Editing a minibinder against the Thoeris protein ThsB

The target is the bacterial Thoeris protein ThsB, which contains a TIR-like domain: MPNLKIYDLFISHAWKYNDDYYRLVDLLNKAPNFKWRNYSVPQHDPVIDPDDPVDQKTLIEELKGQIRPVNCVLILSGMYAAYSFWIQKEIDISVDYGKPIIGIKPWGQERIPKAVSDVAIEIVGWNTDAIVEAIRKHSL

The starting binder is a minibinder of 74 residues: DEEDDRAQFLILASMRIVYRALKRGNRDYEAIYQRAYKVGLREGLSEKLIERVIKNAFKAVLKEVERQEKEKLQ

This is the structural model for those sequences.
Amino acid sequence: MPNLKIYDLFISHAWKYNDDYYRLVDLLNKAPNFKWRNYSVPQHDPVIDPDDPVDQKTLIEELKGQIRPVNCVLILSGMYAAYSFWIQKEIDISVDYGKPIIGIKPWGQERIPKAVSDVAIEIVGWNTDAIVEAIRKHSL
Amino acid sequence: DEEDDRAQFLILASMRIVYRALKRGNRDYEAIYQRAYKVGLREGLSEKLIERVIKNAFKAVLKEVERQEKEKLQ
């Protein structure tokens, strides 16, 4: 019958929560009746020669290309990474592109950084149903 | 924290390095690993952290490249 909507998602996460990121990916993959694509992994061949040095400027351009097409941005961050350069850069890109942002509290975290709460349309805890519902509700 | 930012840089860089190589058909996993590893060393990160980040990047990117290749067959 009709195909389910496929949600193109970018998941921003602080290094401290890298293990939690992979658990979140698994949680979304197992969610019933929910299809998504992980734009946190590159989706296009880089335009730059792969033998060129990898630097900050190149990665910022790659992030723009990954975030521009998504329906929704998820930010997985607790208070440990409140002032991460890369998280702030990904927030700025997302806001510039007008992307809805959902804040996700990592497992065991009660609070989320002000930088995330200032821009997030919704903040959810570590719960499959809450995360998926927020994605469905707010995605472009 | 500056070390956390360098680790974050490696996460992003290693995904790009692995993705580009796999999409071009490169299956010399040791060579791909060593290129990402050099980036981690340049950033001053510990070997244990570098190994963990790159292993995770391979896992994520292999899964996504496989998914993309399935879509092409439709």

The site includes the target's aromatic Trp15, Tyr22 and Trp86, along with a loop running from Ser40 to Asp55. The binder's first helix reaches from Trp15 and Trp86 to that loop, its second helix touches the loop, and its third passes Trp15, Asn18 and Tyr22. All structures and binding outcomes here come from computation, not from measurement.

Each design is made from the baseline, meaning the best binder so far, and is compared with it. Edited residues always belong to the binder.

1. What are Ala7 to Leu and Tyr19 to Phe, both in the first helix, likely to do to binding? Prediction: Likely nothing. Leu7 rests against the target's Trp15, as alanine does. Phe19 still meets the target's Pro42 and Gln43 but, lacking a hydroxyl, loses the hydrogen bond to the His44 backbone. Elsewhere, binder Leu49 leaves target Trp15, and binder Asn56 loses its bond to target Asn18. These losses appear to be either minor or offset, and the starting binder remains the baseline.

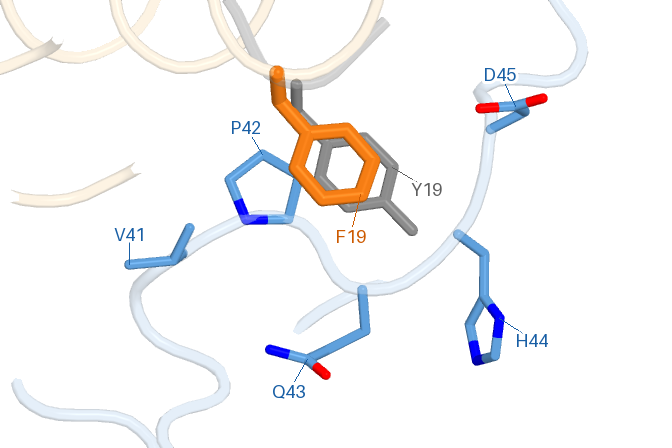
Tyr19 to Phe, with the old side chain in gray, the new one in orange, and target residues including Pro42, Gln43 and His44 in blue. In every panel, a dashed line is a polar contact in that particular model; the text counts only contacts that most of the models share.

2. Is binding lost with Arg16 to Phe, in the first helix? Prediction: No, it's preserved. Arginine lies against the target's Thr58 and forms a salt bridge with its Glu62. Phenylalanine still touches Glu62 and reaches the target's Pro46 and Ile48. The new nonpolar contact may compensate for the missing charge pair. The edit is not kept.

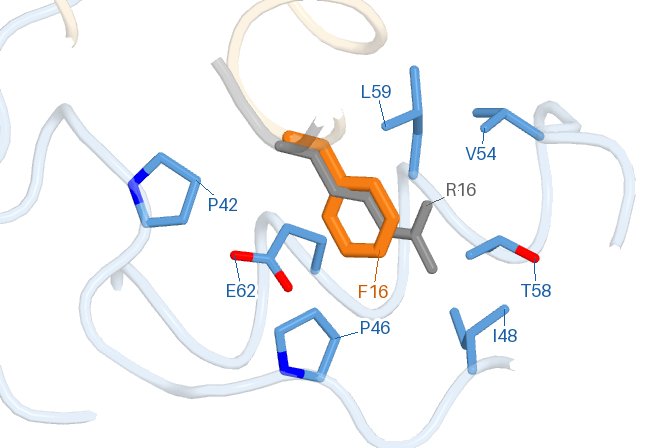
Arg16 to Phe, shown with the target's Pro46, Ile48, Thr58 and Glu62.

3. How is binding affected by Arg35 to Lys, in the second helix? Prediction: It isn't, really. Arginine donates hydrogen bonds to the target backbone at Pro50 and Asp52, whereas lysine leans on Pro50 and pairs with the neighboring Asp51. Either flexible, positive side chain seems to suit this acidic loop. The baseline keeps Arg35.

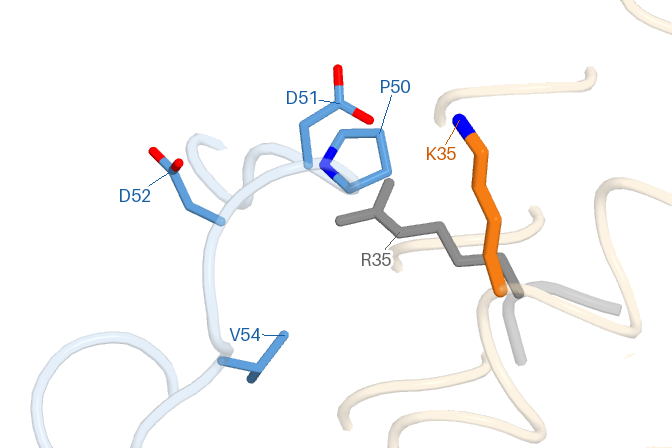
Arg35 to Lys beside the target's Pro50, Asp51 and Asp52.

4. Does the variant with Ile11 to Tyr, in the first helix, bind more tightly than the baseline does? Prediction: Yes, more tightly. Isoleucine simply touches the target's Trp15 and Asn18. Tyrosine lays its ring along the target's His13, Ala14 and Trp15 and makes hydrogen bonds to His13 and Asn18. Other contacts shift too, with binder Asn56 now bonding to the Trp15 backbone. A ring with a polar tip probably fits this partly aromatic, partly polar patch better than a plain hydrocarbon does. Tyr11 joins the baseline.

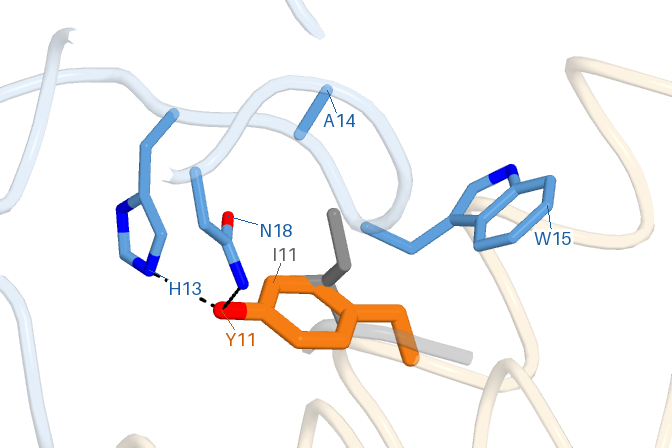
Ile11 to Tyr among the target's His13, Ala14, Trp15 and Asn18.

5. Could Asp5 to Tyr, early in the first helix, give the binder a tighter hold on the target? Prediction: No, a looser hold. Both residues touch the target's Phe85 and bond through their backbone to its Trp86. Tyrosine adds side-chain contact with Trp86 and a hydrogen bond to the target's Gln56, so the contacts do not explain the decline. Asp5 stays.

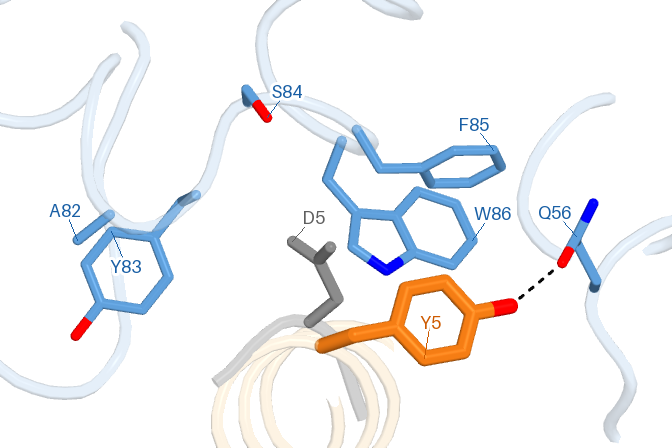
Asp5 to Tyr near the target's Gln56, Phe85 and Trp86.

6. Suppose the third helix takes the edit Lys59 to Thr. Would that be an upgrade for binding? Prediction: No, more of a wash. Threonine sits against the target's Tyr22 just as lysine does, which suggests that this contact needs neither length nor positive charge. The baseline is unchanged.

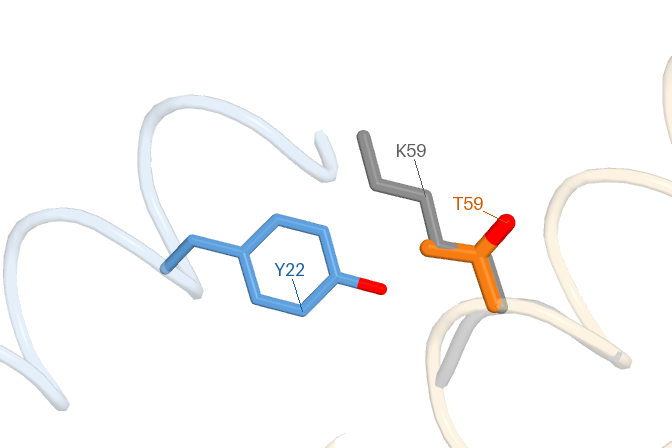
Lys59 to Thr next to the target's Tyr22.

7. What is Arg16 to Val likely to do to binding? Prediction: Likely enhance it. In this baseline, arginine stretches across the target's Pro46, Ile48, Leu59 and Glu62 and bonds to its Gln66. Valine touches only Glu62, but farther along the helix, binder Ile17 and Arg24 regain contact with target Val54 and Pro50, respectively. Since bulky phenylalanine makes no difference in design 2, a compact side chain may be what lets the helix settle against the loop. Val16 is carried forward with Tyr11.

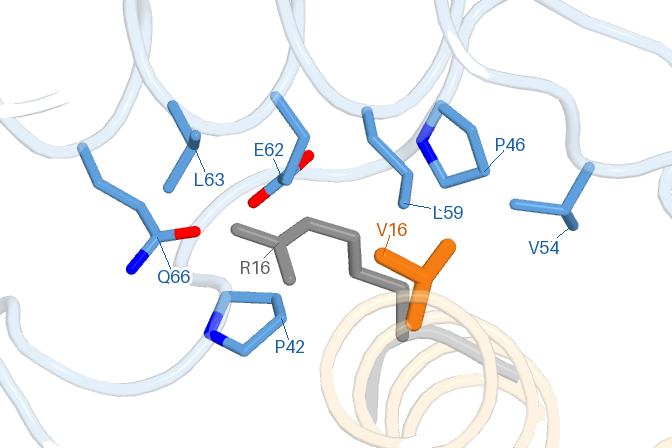
Arg16 to Val, shown with the target's Pro46, Leu59, Glu62 and Gln66.

8. Is binding lost with Ala13 to Val, in the first helix? Prediction: Yes, binding declines. Valine keeps alanine's contact with the target's Val54 and also reaches its Leu59. Although new contacts form elsewhere, binder Ile17 and Arg24 lose the ones they recover in design 7. The branched side chain may crowd this spot and shift the helix against the loop. Ala13 stays.

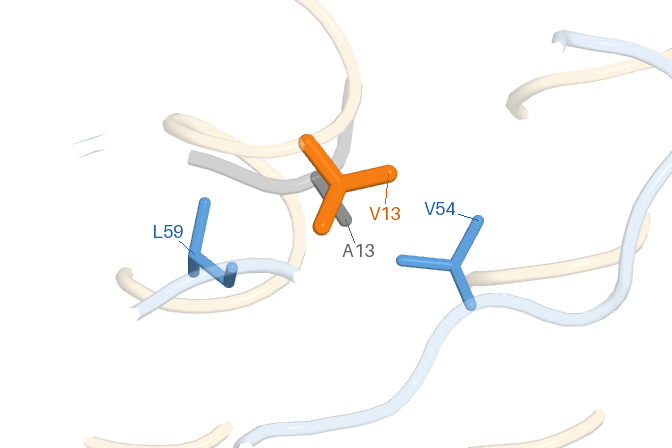
Ala13 to Val beside the target's Val54 and Leu59.

9. How is binding affected by Phe9 to Tyr, in the first helix? Prediction: Hardly at all. Either ring lies among the target's Asp55, Leu59 and Trp86. Tyrosine gives up contact with the target's Gln56 and gains a hydrogen bond to its Val54 backbone. The shared ring probably does most of the work, and the baseline keeps Phe9.

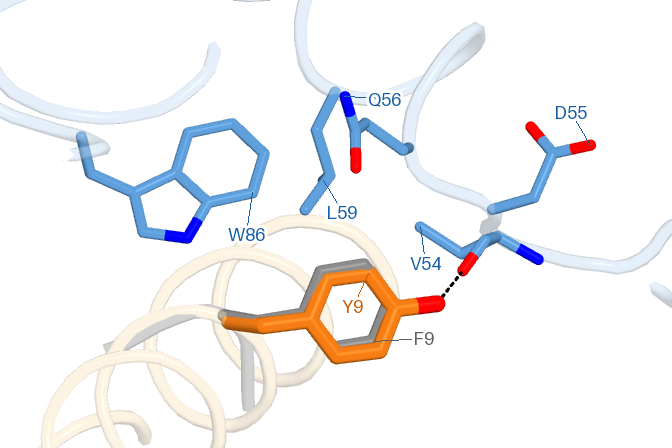
Phe9 to Tyr among the target's Val54, Asp55, Leu59 and Trp86.

10. Does the variant with Asn56 to Leu and Lys63 to Gln, both in the third helix, bind more tightly than the baseline does? Prediction: Yes, more tightly. Asn56 bonds to the backbone of the target's Trp15, while leucine nestles against Trp15 and target Asn18, bonding to the latter through its own backbone. Gln63 keeps lysine's contact with the target's Tyr22, adds a hydrogen bond to that residue's backbone and reaches target Val25. Covering the tryptophan and adding a polar link could each help, but the edits arrive together, so neither can take the credit alone. Both enter the baseline.

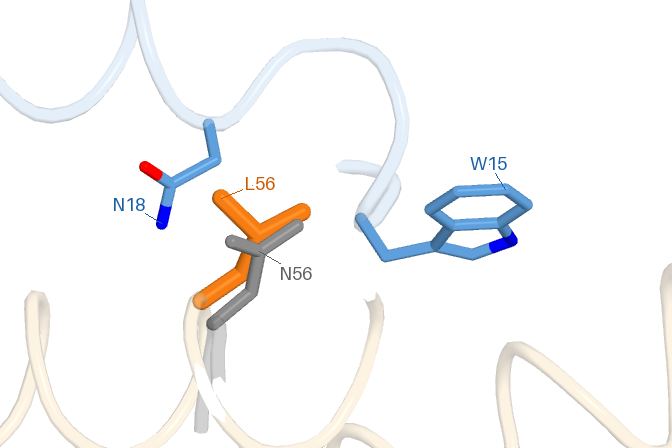
Asn56 to Leu beside the target's Trp15 and Asn18.

11. Could Asp4 to Gln, early in the first helix, give the binder a tighter hold? Prediction: No, the hold stays similar. Aspartate forms a salt bridge with the target's Lys16, and it both touches and hydrogen-bonds to the target's Tyr80. Neutral glutamine exchanges these for a hydrogen bond to target Trp15, apparently an even trade. Asp4 stays.

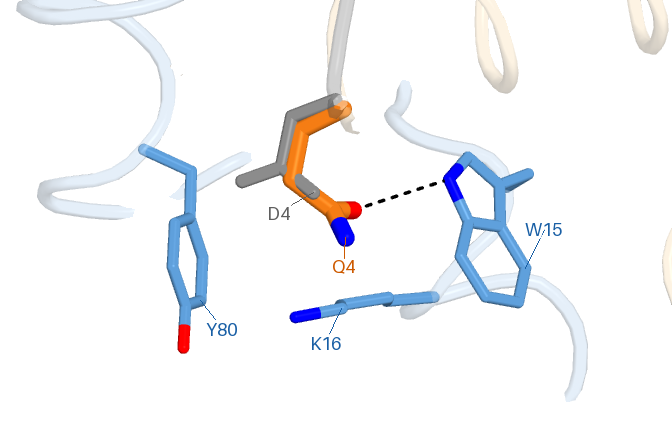
Asp4 to Gln near the target's Trp15, Lys16 and Tyr80.

12. Suppose the edit is Lys59 to Gly. Would that be an upgrade for binding? Prediction: No, more of a wash. Lysine now pairs with the target's Asp19 as well as touching its Tyr22, and glycine offers only a backbone hydrogen bond to Tyr22. As with threonine, the side chain seems dispensable, perhaps because water competes for the charged groups. The edit is not kept.

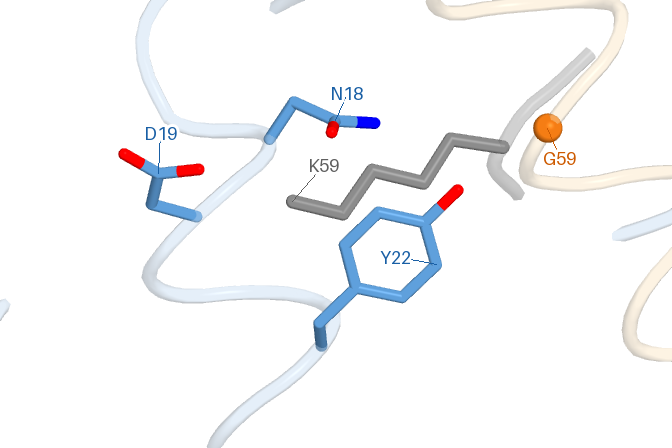
Lys59 to Gly, shown with the target's Asn18, Asp19 and Tyr22.

13. What is Arg20 to Thr, in the first helix, likely to do to binding? Prediction: Likely diminish it. Both side chains meet the target's Pro46, but short, neutral threonine cannot reproduce arginine's salt bridge to target Glu62. That pairing may matter especially now that binder position 16 is uncharged. Binder Asp4 also lets go of target Tyr80. The baseline keeps Arg20.

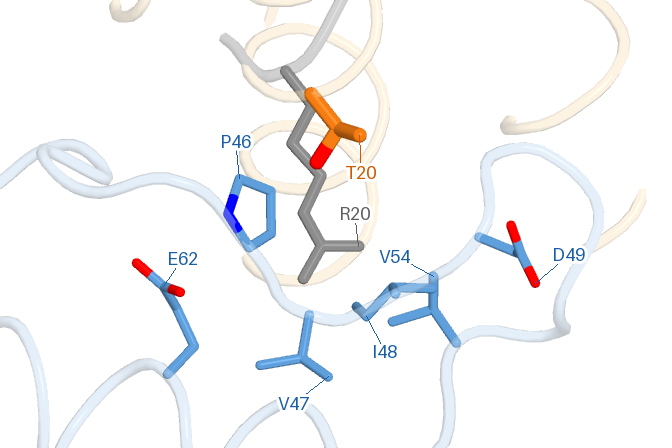
Arg20 to Thr near the target's Pro46, Ile48 and Glu62.

14. Is binding lost with Arg24 to Trp in the first helix and Arg35 to Tyr in the second? Prediction: Yes, binding declines. Trp24 keeps the contact with the target's Pro50 and adds its Pro46. Tyr35 bonds to the target backbone at Asp51 and Asp52, where arginine uses Pro50 and Asp52, and binder Asp5 loses some contact with target Phe85. Removing positive charge beside an acidic loop is a plausible cause, though the effects of the two edits cannot be separated. Both arginines stay.

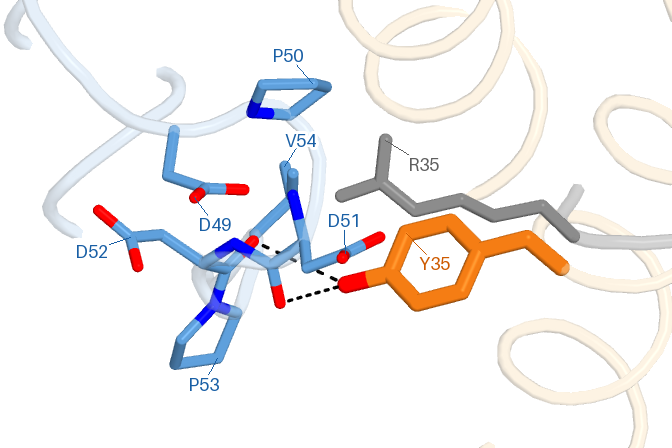
Arg35 to Tyr beside the target's Pro50, Asp51 and Asp52.

15. How is binding affected by Leu56 to Asp? Prediction: Negatively, and by a large margin. Aspartate touches and hydrogen-bonds to the target's Trp15 but loses leucine's links to target Asn18. The first helix shifts as well, with binder Asp4 and Gln8 trading contacts at target Tyr80 and Trp15 for contacts at Tyr83. Partly burying a carboxylate against an aromatic ring probably costs much more in lost hydration than a hydrogen bond repays. Leu56 stays.

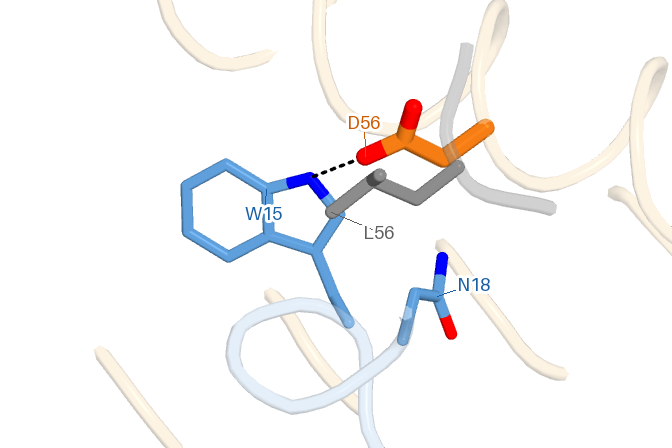
Leu56 to Asp next to the target's Trp15 and Asn18.

16. Does the variant with Asp1 to Ser, at the binder's amino terminus, and Lys59 to Gly bind more tightly than the baseline does? Prediction: No, about as tightly. Asp1 only grazes the target's Tyr83, and serine finds no lasting partner. Gly59 again gives up the salt bridge to target Asp19 and bonds through its backbone to target Tyr22. Neither original side chain appears to contribute much, and the baseline stands.

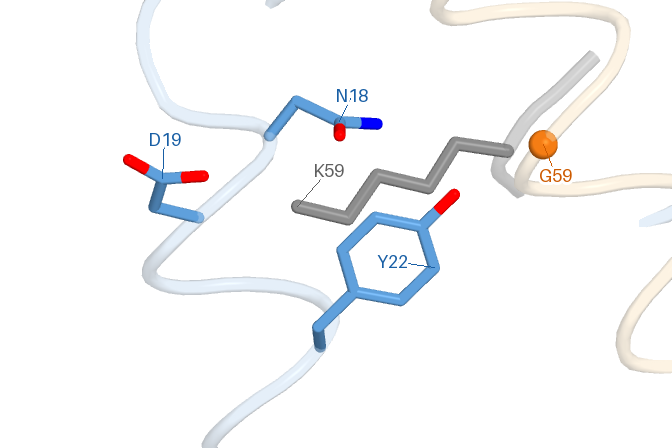
Lys59 to Gly near the target's Asn18, Asp19 and Tyr22.

17. Could Leu56 to Ile give the binder a tighter hold? Prediction: No, a looser hold. Isoleucine still lies against the target's Trp15 and Asn18, but the backbone hydrogen bond to Asn18 disappears, as does the one from binder Asp4 to target Tyr80. The two side chains are equal in size and both nonpolar, so shape is the likely difference: isoleucine branches closer to the backbone and sits less easily in a helix. The baseline keeps Leu56.

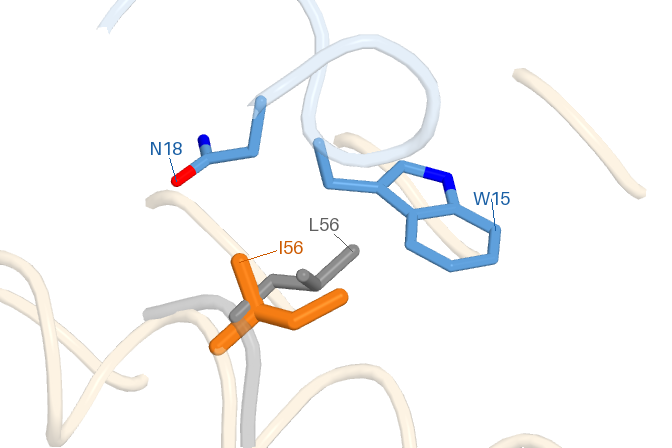
Leu56 to Ile, shown with the target's Trp15 and Asn18.

18. Suppose the edit is Tyr11 to Phe. Would that be an upgrade for binding? Prediction: No, a downgrade. The ring still covers the target's His13 and Trp15, but the hydrogen bonds to its His13 and Asn18 are gone. Contacts also rearrange around binder Asp4 and Asp5. Because the edit removes only a hydroxyl, it suggests that the polar tip accounts for at least part of the predicted gain in design 4. Tyr11 stays.

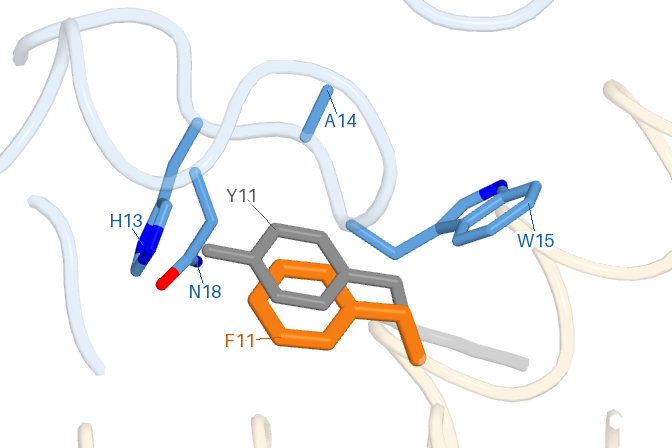
Tyr11 to Phe among the target's His13, Ala14, Trp15 and Asn18.

The best binder overall is design 10, which carries Ile11 to Tyr, Arg16 to Val, Asn56 to Leu and Lys63 to Gln. It is predicted to bind far better than the starting binder, and its interface is modelled with confidence.

Its sequence is: DEEDDRAQFLYLASMVIVYRALKRGNRDYEAIYQRAYKVGLREGLSEKLIERVIKLAFKAVLQEVERQEKEKLQ

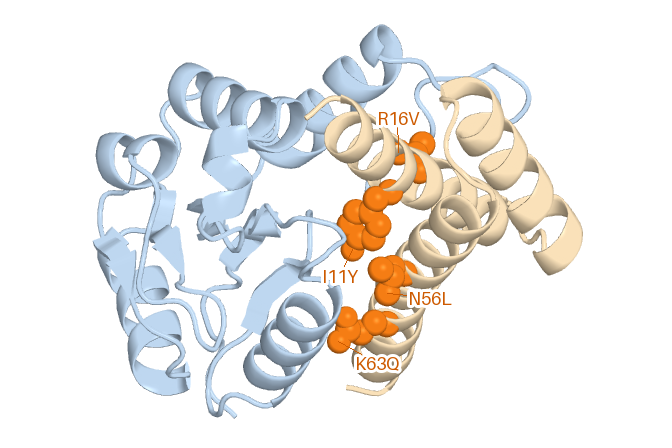
The whole final complex, with the target in pale blue, the binder in pale orange and the side chains that differ from the start as orange spheres.

What does this target want from a binder? The predictions favor a close fit around the target's His13, Trp15 and Asn18. At binder position 11 that means tyrosine, with both its ring and its hydroxyl. At position 56 it means leucine, since isoleucine fares worse and aspartate far worse. Binder Gln63, against target Tyr22, belongs to the favored combination, although its own share is unknown. Binder Gln8 and Leu12 meet target Trp86 in the model but are untested, while position 9 beside them accepts either phenylalanine or tyrosine.

Where the first helix faces the target's Val54 and Glu62, the predictions favor compact side chains, with alanine at binder position 13 and valine at 16. Around these they favor positive charge: binder Arg20 opposite target Glu62, and arginine or lysine at binder position 35 beside the acidic loop. Binder positions 1, 4, 7, 19 and 59 tolerate the edits tried without any predicted benefit.

The predictions argue against a negative charge or a branch near the backbone at binder position 56, removing the hydroxyl at 11, enlarging Ala13 to valine, placing tyrosine at 5, giving up the salt bridge at 20, and replacing both Arg24 and Arg35 with aromatic residues.